User: The target is uncharacterized phycocyanin operon protein Z from Pseudanabaena tenuis: MSIETFFQQLKHPNPNVRNQGMWGIADNYDAEVINRLMALLDEEDTTYRRAAVKTLGAIGHASVTPLVAALLNSDNMTVRSSAAKALAQVVICHPDEPLSEEGVQGLKAALQDPNPVVNIASVMAMGEIGAPVVHLLIEALQTTENPALAVSLVNAIASTGDSRGIDVLQAIINDEAADSYVRETATSAISRLEMVAGFKRN

The starting nanobody, numbered sequentially, is: QVQLQESGGGLVQPGGSLRLSCAASGFISSDDILSWVRQAPGEGREWVSSILVAIGYKYYADSVKGRFTIARDNVKNTLYLLMDSLKSDDTAVYYCARWNVSDDDTSWGQGTQVTVSS

Predicted starting complex, target first:
């Protein structure tokens, strides 16, 4: 099967066909294929864009440097947010290989992106990565003055299921000076964190 | 699904003001981020401003801070961009955009032209 056939499969309405195309590319990529996938990070068709994001993740470590460059330097907010999501997919597709320091520092820097589409996507990506980066989510929550970012960080910490998040969430709940919506979010997030942690232990 | 329609563009002199509107049809969820994005001739799309539906928090690009104000009318399901102290560099097609965080779904309007010319 040719590379062109695999790229056509990424557009297919059937997710099993898209998944076949994704792994077909991940087993047969070169630098030109990576560049072609990077050019799809702002593709208007959401199905095709998401498939390209997942495929960059399936390729793995070879995608990290170009993804970090796109995340930090692209003028296109859709490219930046897609790059954050693809970095999470690298970890999801290759759980035995930790994300490189370059990838971790890229996501951390993207938390400072002024565009909420990008900074929220970066927070969510770190939440999906989970325990390896939960300490960075906690640090960001403790230092931020932005209540919208704080809400996203609380939700991402809950998604990790990592018990290291419990103390910081409890501190927010008990801080009567903290933003009321952040406190409400932290209250529900502790229950979700414990539920996610329970699923991981079992 | 969500359809977006911009209006309110036009020709204005430097230092002038305009109000853009974006009427949304369909459901806007608390997980949505509503944005204004502009595109000058021969240039890529440039993010201008966003509002988070859940908490009403507002974001601005550095190039428009202090001059532009984003606002939302929840009842009318309409997004606004109030543009003051307009400069020639603000000349662009202005698009309304919606990003649903949970679904990673994006919707764009057709755009409205803003021309700042003396």
């Amino acid at each position: 099967m040719s590379i062109e056939t695999f790229f056509q499969q990424l557009k297919h309405p059937n997710p099993n066909v898209r998944n076949q195309g994704m792994w077909g590319i991940a087993d047969n990529y070169d630098a030109e294929v990576i560049n072609r996938l990077m050019a799809l990070l702002d593709e208007e068709d959401t199905t095709y864009r998401r498939a390209a994001v997942k495929t960059l993740g399936a390729i793995g470590h070879a995608s990290v440097t170009p993804l970090v460059a796109a995340l930090l330097n692209s003028d296109n907010m859709t490219v930046r947010s897609s790059a954050a999501k693809a970095l999470a997919q690298v970890v999801i597709c290759h759980p035995d290989e930790p994300l490189s320091e370059e990838g971790v520092q890229g996501l951390k820097a993207a938390l400072q992106d002024p565009n909420p589409v990008v900074n929220i996507a970066s927070v969510m990506a770190m939440g999906e990565i989970g325990a390896p980066v939960v300490h960075l989510l906690i640090e960001a929550l403790q230092t931020t003055e932005n209540p919208a970012l704080a809400v996203s960080l609380v939700n991402a910490i809950a998604s990790t299921g990592d018990s290291r998040g419990i103390d910081v969430l409890q501190a927010i709940i008990n801080d009567e000076a903290a933003d009321s919506y952040v406190r409400e979010t932290a209250t529900s997030a502790i229950s979700r964190l414990e539920m996610v942690a329970g699923f991981k232990r079992n | 699904q969500v359809q977006l329609q911009e209006s309110g563009g036009g020709l204005v002199q430097p230092g002038g003001s305009l109000r853009l509107s974006c009427a949304a049809s369909g459901f806007i969820s608390s997980d949505d981020i509503l944005s204004w994005v502009r595109q000058a001739p021969g240039e890529g799309r440039e993010w201008v401003s966003s509002i988070l539906v859940a908490i009403g928090y507002k974001y601005y690009a550095d190039s428009v801070k202090g001059r532009f104000t984003i606002a939302r009318d929840n009842v009318k399901n309409t997004l606004y961009l109030l543009m003051d102290s307009l400069k020639s560099d603000d000349t662009a097609v202005y698009y309304c955009a919606r990003w649903n965080v949970s679904d990673d779904d994006t919707s764009w309007g057709q755009g409205t032209q803003v021309t700042v010319s003396s």

Expert: All structures and binding changes here are computed predictions, not measurements.

User: Binder Leu52 touches target Pro116 and Ile120, and binder Tyr57 lies against target Asn146, Pro147 and Ala148. How does L52V/Y57T rate for predicted binding?

Expert: Neutral, most likely, so the start remains the running best. Val52 keeps both partners and adds target Ala148, while Thr57 only grazes the surface. A new hydrogen bond from binder Tyr59 to target Asn146 may offset the lost ring.

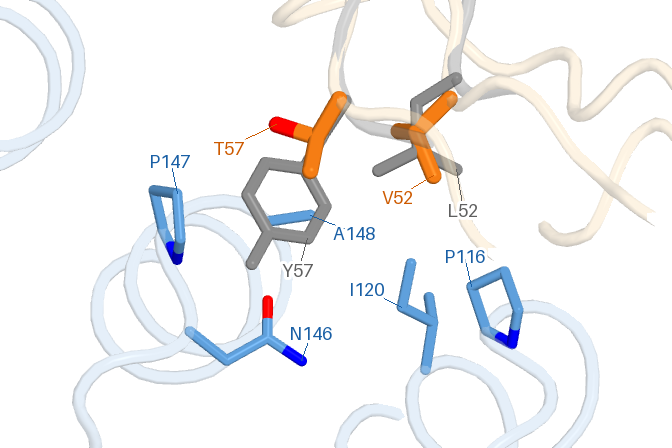
L52V/Y57T near target Pro116, Ile120 and Ala148, with old side chains gray, new ones orange and target residues blue. Each close-up shows one of several predicted models, with close polar atoms joined by dashes; the text goes by what most predictions agree on, which may be fewer bonds.

User: Imagine a mutant differing only by L52W/W99E/D104Y. Besides Leu52, it replaces Trp99, which touches target Val117, and Asp104, which bonds to target Arg49 and Lys85. How would predicted affinity compare?

Expert: Roughly unchanged in the model, so the start stays. Trp52 meets target Ile120 and Ser152, and Tyr104 rests against target Arg50 and Lys85. Glu99 takes over the salt bridge to Lys85, so the negative charge may simply have moved.

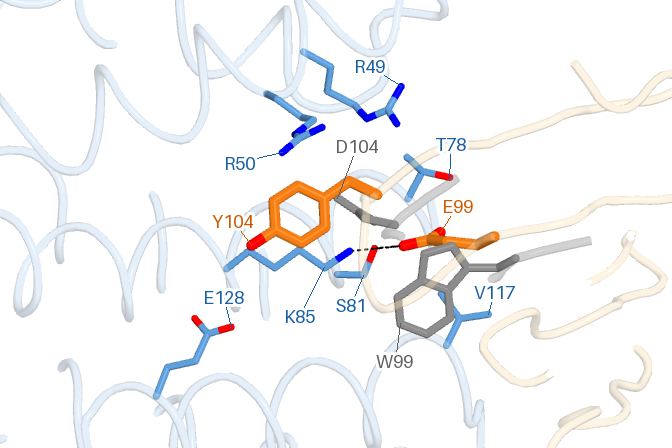
D104Y and W99E near target Arg50, Lys85 and Val117.

User: D104Q alone removes the charge that pairs with target Lys85. Which is predicted to bind more tightly, this mutant or the running best?

Expert: Neither; they look equivalent, and the edit is dropped. Gln104 touches target Met124 instead, while binder Tyr59 hydrogen-bonds to target Asn146. The salt bridge appears dispensable here.

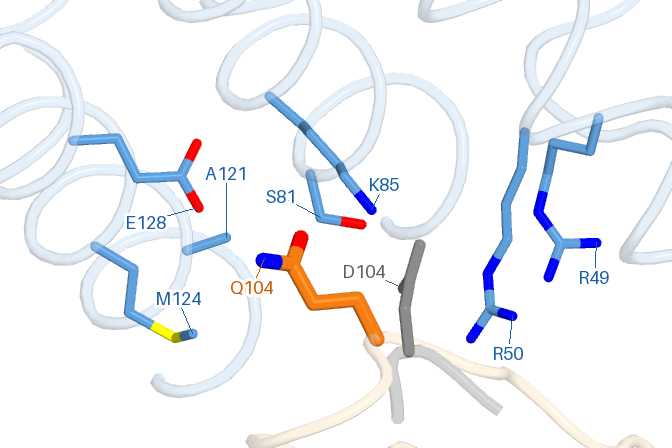
D104Q near target Arg49, Lys85 and Met124.

User: Y57T/D104W replaces the ring beside target Asn146 to Ala148 and the acid paired with target Lys85. What is the predicted consequence?

Expert: Decline. Trp104 reaches target Lys85, Ala121 and Met124, but Thr57 makes little contact, and binder Leu52 and Val101 both leave target Ile120. Poorer hydrophobic packing may be responsible, though neither edit is isolated. Neither is kept.

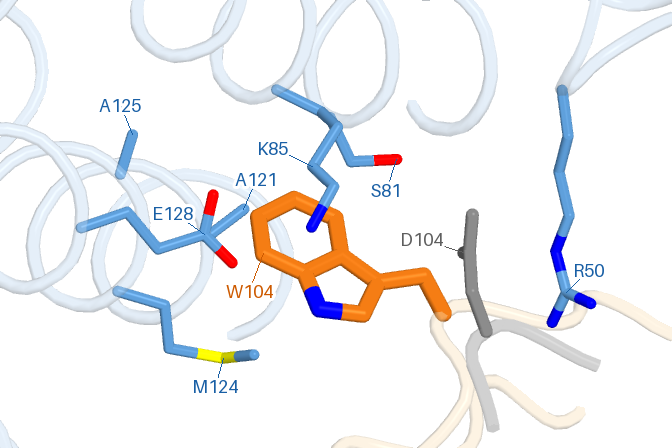
D104W near target Lys85, Ala121 and Met124.

User: Binder Ile33 touches target Pro116 and Val117, Ile55 meets target Ala148 and Tyr181, and Asp103 has a backbone hydrogen bond to target Arg50. Is I33P/I55F/D103Q expected to increase affinity?

Expert: No; a large decrease is expected, so the start stays. Phe55 gains contacts and Gln103 keeps the bond, but Pro33 and the binder's framework Trp47 both lose target Pro116. Proline may distort the CDR1 backbone, although the other edits could contribute.

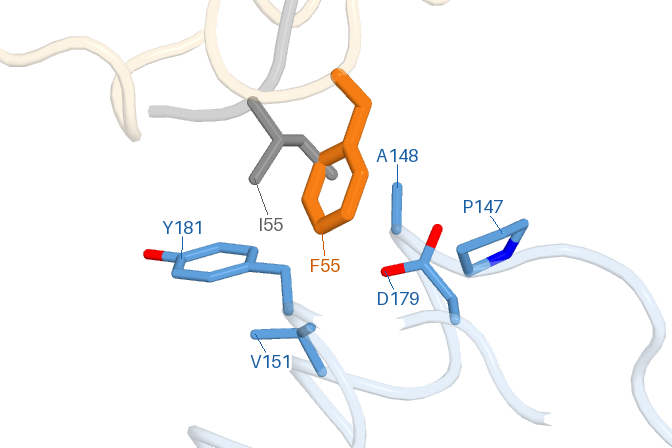
I55F near target Pro147, Ala148, Val151 and Tyr181.

User: Binder Leu52 touches target Pro116 and Ile120, Ser102 has no lasting partner, and Thr106 grazes target Thr46 and Arg49. Is modelled binding better with L52V/S102P/T106E?

Expert: Yes, better, and this mutant becomes the running best. Val52 meets target Ala148, Pro102 meets target Met124, and Glu106 contacts target Thr46 and forms a salt bridge with Arg49. Charge pairing and a stiffer CDR3 may outweigh the backbone hydrogen bonds lost by binder Asp103 and Asp104, but no single edit can be credited.

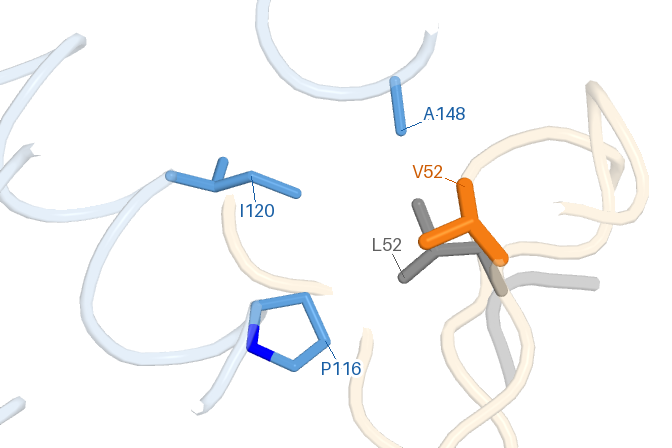
L52V near target Pro116, Ile120 and Ala148.

User: Binder Tyr59 now touches target Pro116 and Ala148 and hydrogen-bonds to Asn146. Binder Val101 sits on target Val117, Ile120, Ala121 and Met124. Rate Y59K/V101L for predicted binding.

Expert: Beneficial, most likely, and both edits carry forward. Lys59 lies along target Pro114 and Pro116, while Leu101 keeps valine's partners. The longer leucine may fill this hydrophobic helix face more snugly, although this mutant cannot separate the edits.

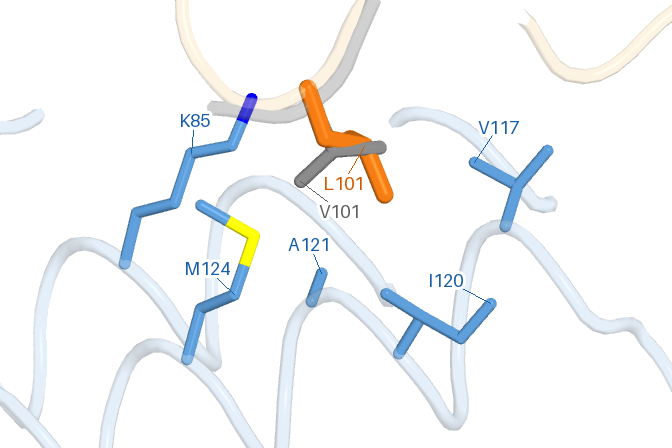
V101L near target Val117, Ile120, Ala121 and Met124.

User: Binder Trp99 touches target Met77 and Val117, Leu101 covers that helix face, and Pro102 skims target Met124. With W99I/L101Q/P102I, how would affinity compare?

Expert: It is predicted to be lower than the running best's, so the edits are dropped. Ile99 keeps only target Val117, Gln101 keeps only target Ile120, and Ile102 finds no stable partner. A smaller residue at 99 and a polar one at 101 probably leave hydrophobic surface poorly covered.

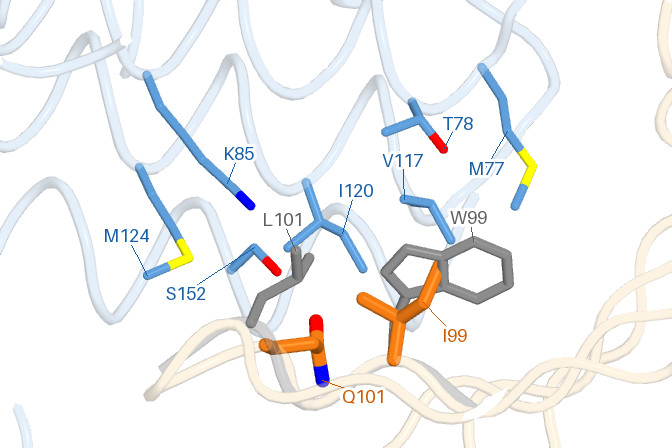
L101Q and W99I near target Met77, Val117, Ile120 and Met124.

User: L101V alone shortens the leucine on target Val117, Ile120, Ala121 and Met124. Which binds more tightly in the model, the mutant or the running best?

Expert: The running best, so leucine stays. Here Val101 retains only target Met124. This reversal isolates position 101 and suggests that leucine's extra reach contributes to the earlier gain.

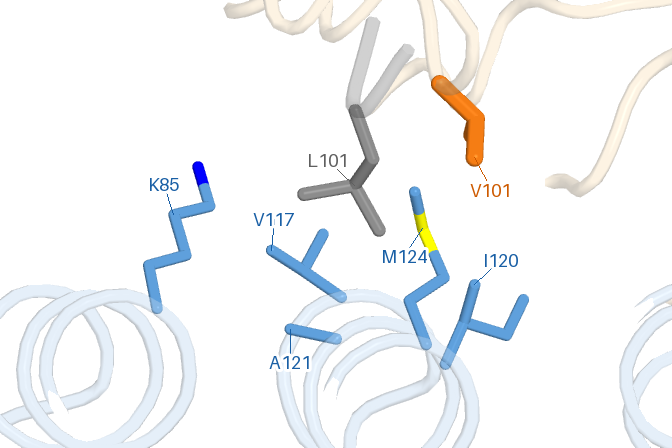
L101V near target Val117, Ile120, Ala121 and Met124.

User: Binder Ala54 touches target Tyr181, and Leu101 lies on the hydrophobic face. Describe the predicted consequence of A54D/L101E.

Expert: Decline. It is a large one, and neither edit is kept. Asp54 still touches target Tyr181, while Glu101 forms a salt bridge with target Lys85 but leaves Val117 and Ala121. Shielding these acids from water probably costs more than the ion pair returns, though their shares are unknown.

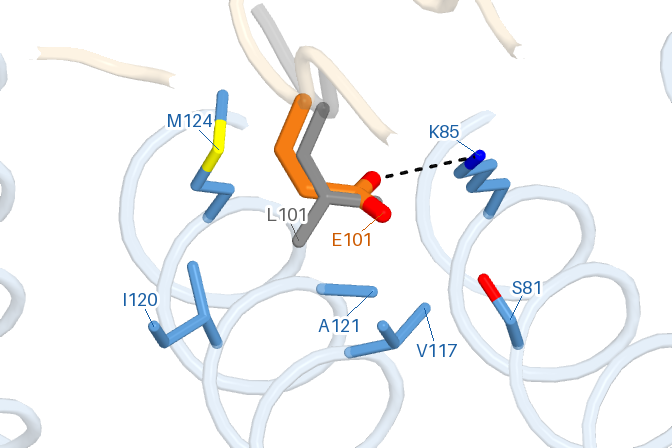
L101E near target Lys85, Ile120 and Met124.

User: Binder Ile55 rests against target Pro147, Ala148, Asp179 and Tyr181. Is I55D expected to raise affinity?

Expert: No; a large decrease is expected, so isoleucine stays. Asp55 hydrogen-bonds to the backbone of target Ala148 but gives up the packing. A negative charge probably suits neither the nonpolar surroundings nor the nearby target Asp179.

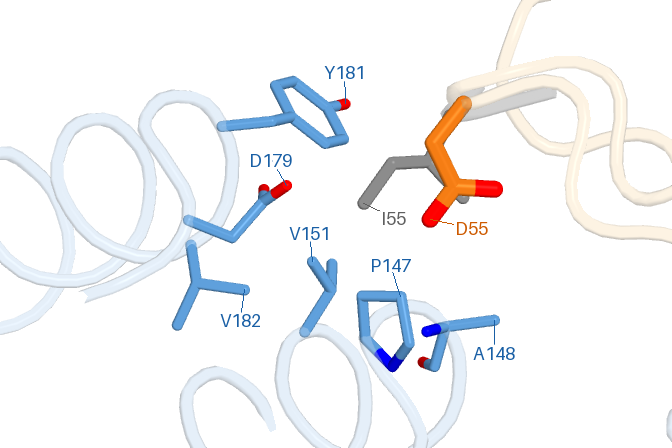
I55D near target Ala148, Asp179 and Tyr181.

User: Binder Ala54 touches target Tyr181, Lys59 lines target Pro114 and Pro116, and Glu106 pairs with target Arg49. Is predicted binding better with A54L/K59Y/E106R?

Expert: No, about the same, and the running best holds. Leu54 stays on target Tyr181, and Tyr59 regains its hydrogen bond to target Asn146. Arg106 bonds to target Asp42, Glu44 and Thr78 but approaches the positive Arg49, while binder Asp104 loses its salt bridges. Gains and losses plausibly cancel.

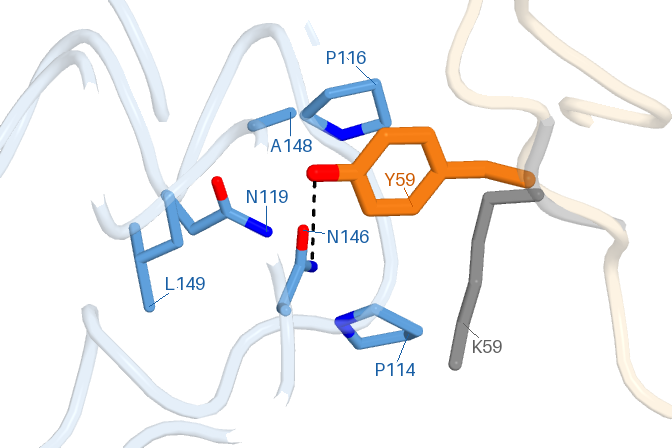
K59Y near target Pro114, Pro116, Asn146 and Ala148.

User: Binder Leu101 covers target Val117, Ile120, Ala121 and Met124. How does L101M rate for modelled binding?

Expert: Slightly harmful, most likely, so leucine remains. Met101 has the same partners, so its contacts don't explain the dip. Methionine's flexibility may carry a small cost, and binder Trp47 also loses target Pro116.

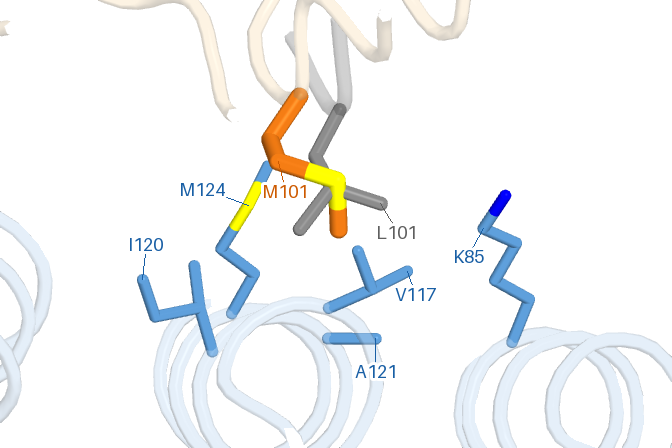
L101M near target Val117, Ile120, Ala121 and Met124.

User: Imagine I33V/I55G, trimming one isoleucine on target Pro116 and Val117 and another on target Pro147, Ala148, Asp179 and Tyr181. How would affinity compare?

Expert: Comparable affinity is predicted, and the running best stands. Val33 keeps target Val117, and Gly55 only brushes target Tyr181. New hydrogen bonds from binder Tyr57 to target Asp179 and binder Lys59 to target Asn146 may compensate. This suggests that aspartate's penalty at 55 involves more than lost bulk.

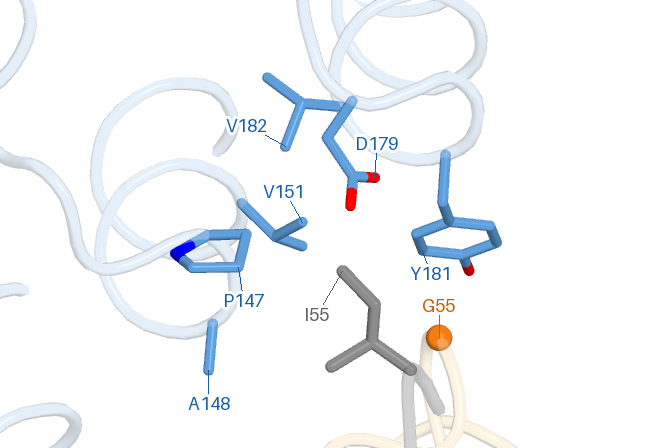
I55G near target Pro147, Ala148, Asp179 and Tyr181.

User: Binder Tyr57 lies along target Asn146 to Ala148, and Asp104 pairs with target Arg50 and Lys85. Is Y57F/D104Y or the running best predicted to bind more tightly?

Expert: Neither; they look equivalent, so nothing changes. Phe57 keeps the same partners, suggesting the hydroxyl matters little. Tyr104 contacts target Arg50 and Val53 and hydrogen-bonds to Ser82, perhaps making up for the salt bridges.

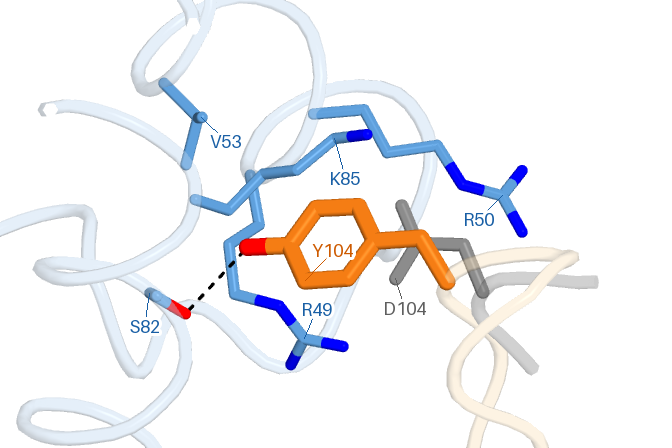
D104Y near target Arg50, Val53, Ser82 and Lys85.

User: Binder Ala54 and Ile55 both touch target Tyr181, and Leu101 covers the helix face. What verdict describes the predicted effect of A54I/I55G/L101V?

Expert: Decline. Ile54 shifts to target Val151, Gly55 makes little contact, and Val101 keeps leucine's partners this time. The drop agrees with L101V alone, although the CDR2 edits may contribute. None is kept.

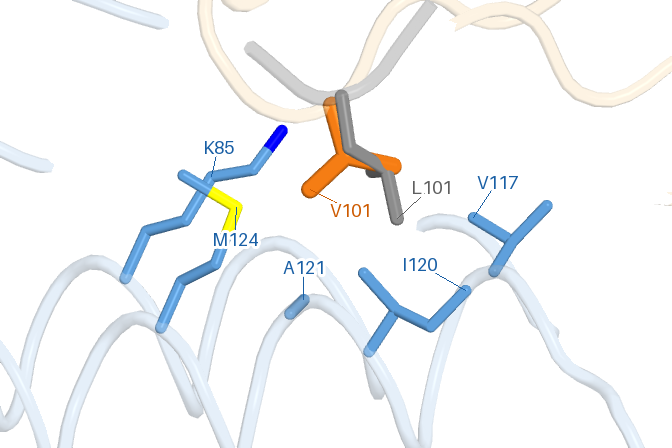
L101V beside target Val117, Ile120, Ala121 and Met124.

User: Binder Ser35 grazes target Val117, Tyr57 lines target Asn146 to Ala148, and Glu106 pairs with target Arg49. Is S35I/Y57W/E106L expected to increase affinity?

Expert: No; a large decrease is expected, and the edits are dropped. The model cannot place this mutant reliably, so contacts offer no explanation. Crowding and a lost charge pair are only possibilities.

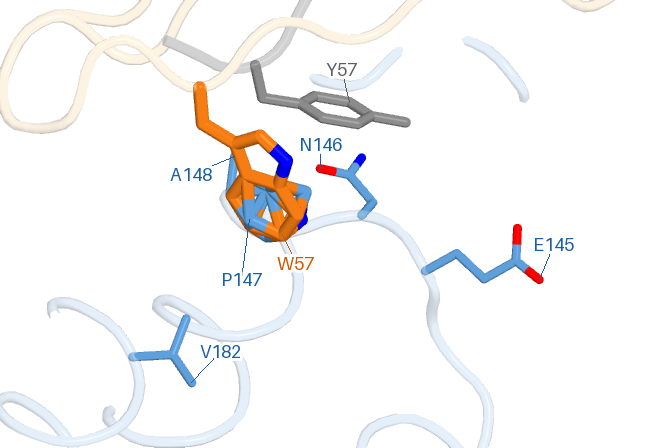
Y57W near target Asn146, Pro147 and Ala148.

User: Binder Lys59 touches target Pro114 and Pro116, Leu101 the helix face, and Glu106 target Arg49. Is computed binding better with K59Y/L101V/E106R?

Expert: No, about the same, so the running best stays. Tyr59 hydrogen-bonds to target Asn146, Val101 gains a backbone hydrogen bond to target Lys85, and Arg106 pairs with target Glu44. Since L101V alone is unfavorable, the other edits together appear to compensate.

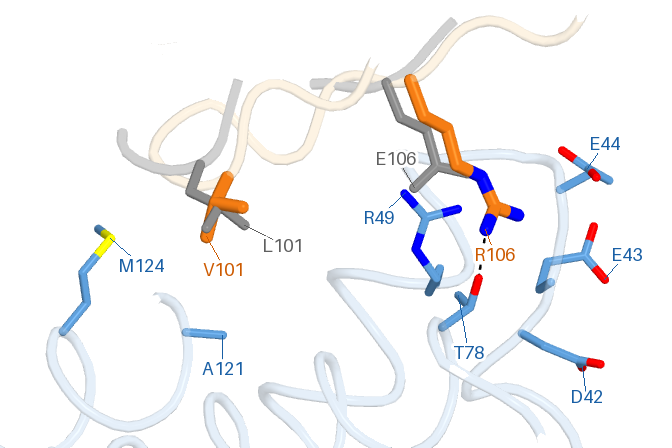
L101V and E106R near target Glu44, Arg49, Thr78 and Ala121.

User: Binder Trp99 touches target Met77 and Val117. Rate W99F for predicted binding.

Expert: Slightly beneficial, most likely, and it becomes the running best. Phe99 keeps both partners, and binder Glu106 regains target Thr46. The smaller ring may fit more easily, though the contacts say little about why.

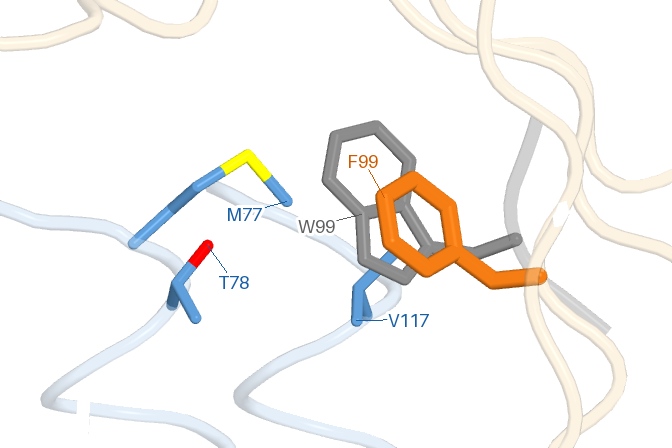
W99F near target Met77, Thr78 and Val117.

User: Which design is best overall?

Expert: The one carrying L52V/Y59K/W99F/V101L/S102P/T106E. Its interface is confidently modelled, and it is predicted to bind far better than the start.

Its sequence is: QVQLQESGGGLVQPGGSLRLSCAASGFISSDDILSWVRQAPGEGREWVSSIVVAIGYKKYADSVKGRFTIARDNVKNTLYLLMDSLKSDDTAVYYCARFNLPDDDESWGQGTQVTVSS

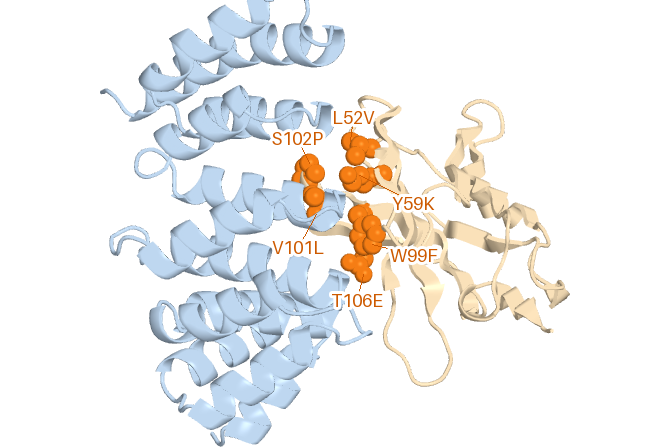
The final complex, with the target pale blue, the binder pale orange and side chains that differ from the start as orange spheres.

User: What does this target want from a binder?

Expert: The predictions favor well-fitted hydrophobic side chains at the center. Binder position 101 prefers leucine on target Val117, Ile120, Ala121 and Met124: methionine is slightly worse, and valine alone is plainly worse. At binder position 99, phenylalanine narrowly beats tryptophan against target Met77 and Val117.

Binder Ile33, Trp47, Ser50, Val52 and Lys59 surround target Pro116. Binder Ala54, Ile55 and Tyr57 cover the patch around target Ala148 and Tyr181, where nonpolar side chains and a tyrosine or phenylalanine at 57 appear suitable.

The charged edge looks more forgiving. Binder Asp104 and Glu106 pair with target Lys85 and Arg49, but glutamine or tyrosine at 104 and arginine at 106 appear in equivalent mutants.

The predictions most clearly disfavor aspartate at binder position 55. Glutamate or glutamine at 101, proline at 33 and the S35I/Y57W/E106L combination also look worth avoiding, though that evidence comes only from grouped edits.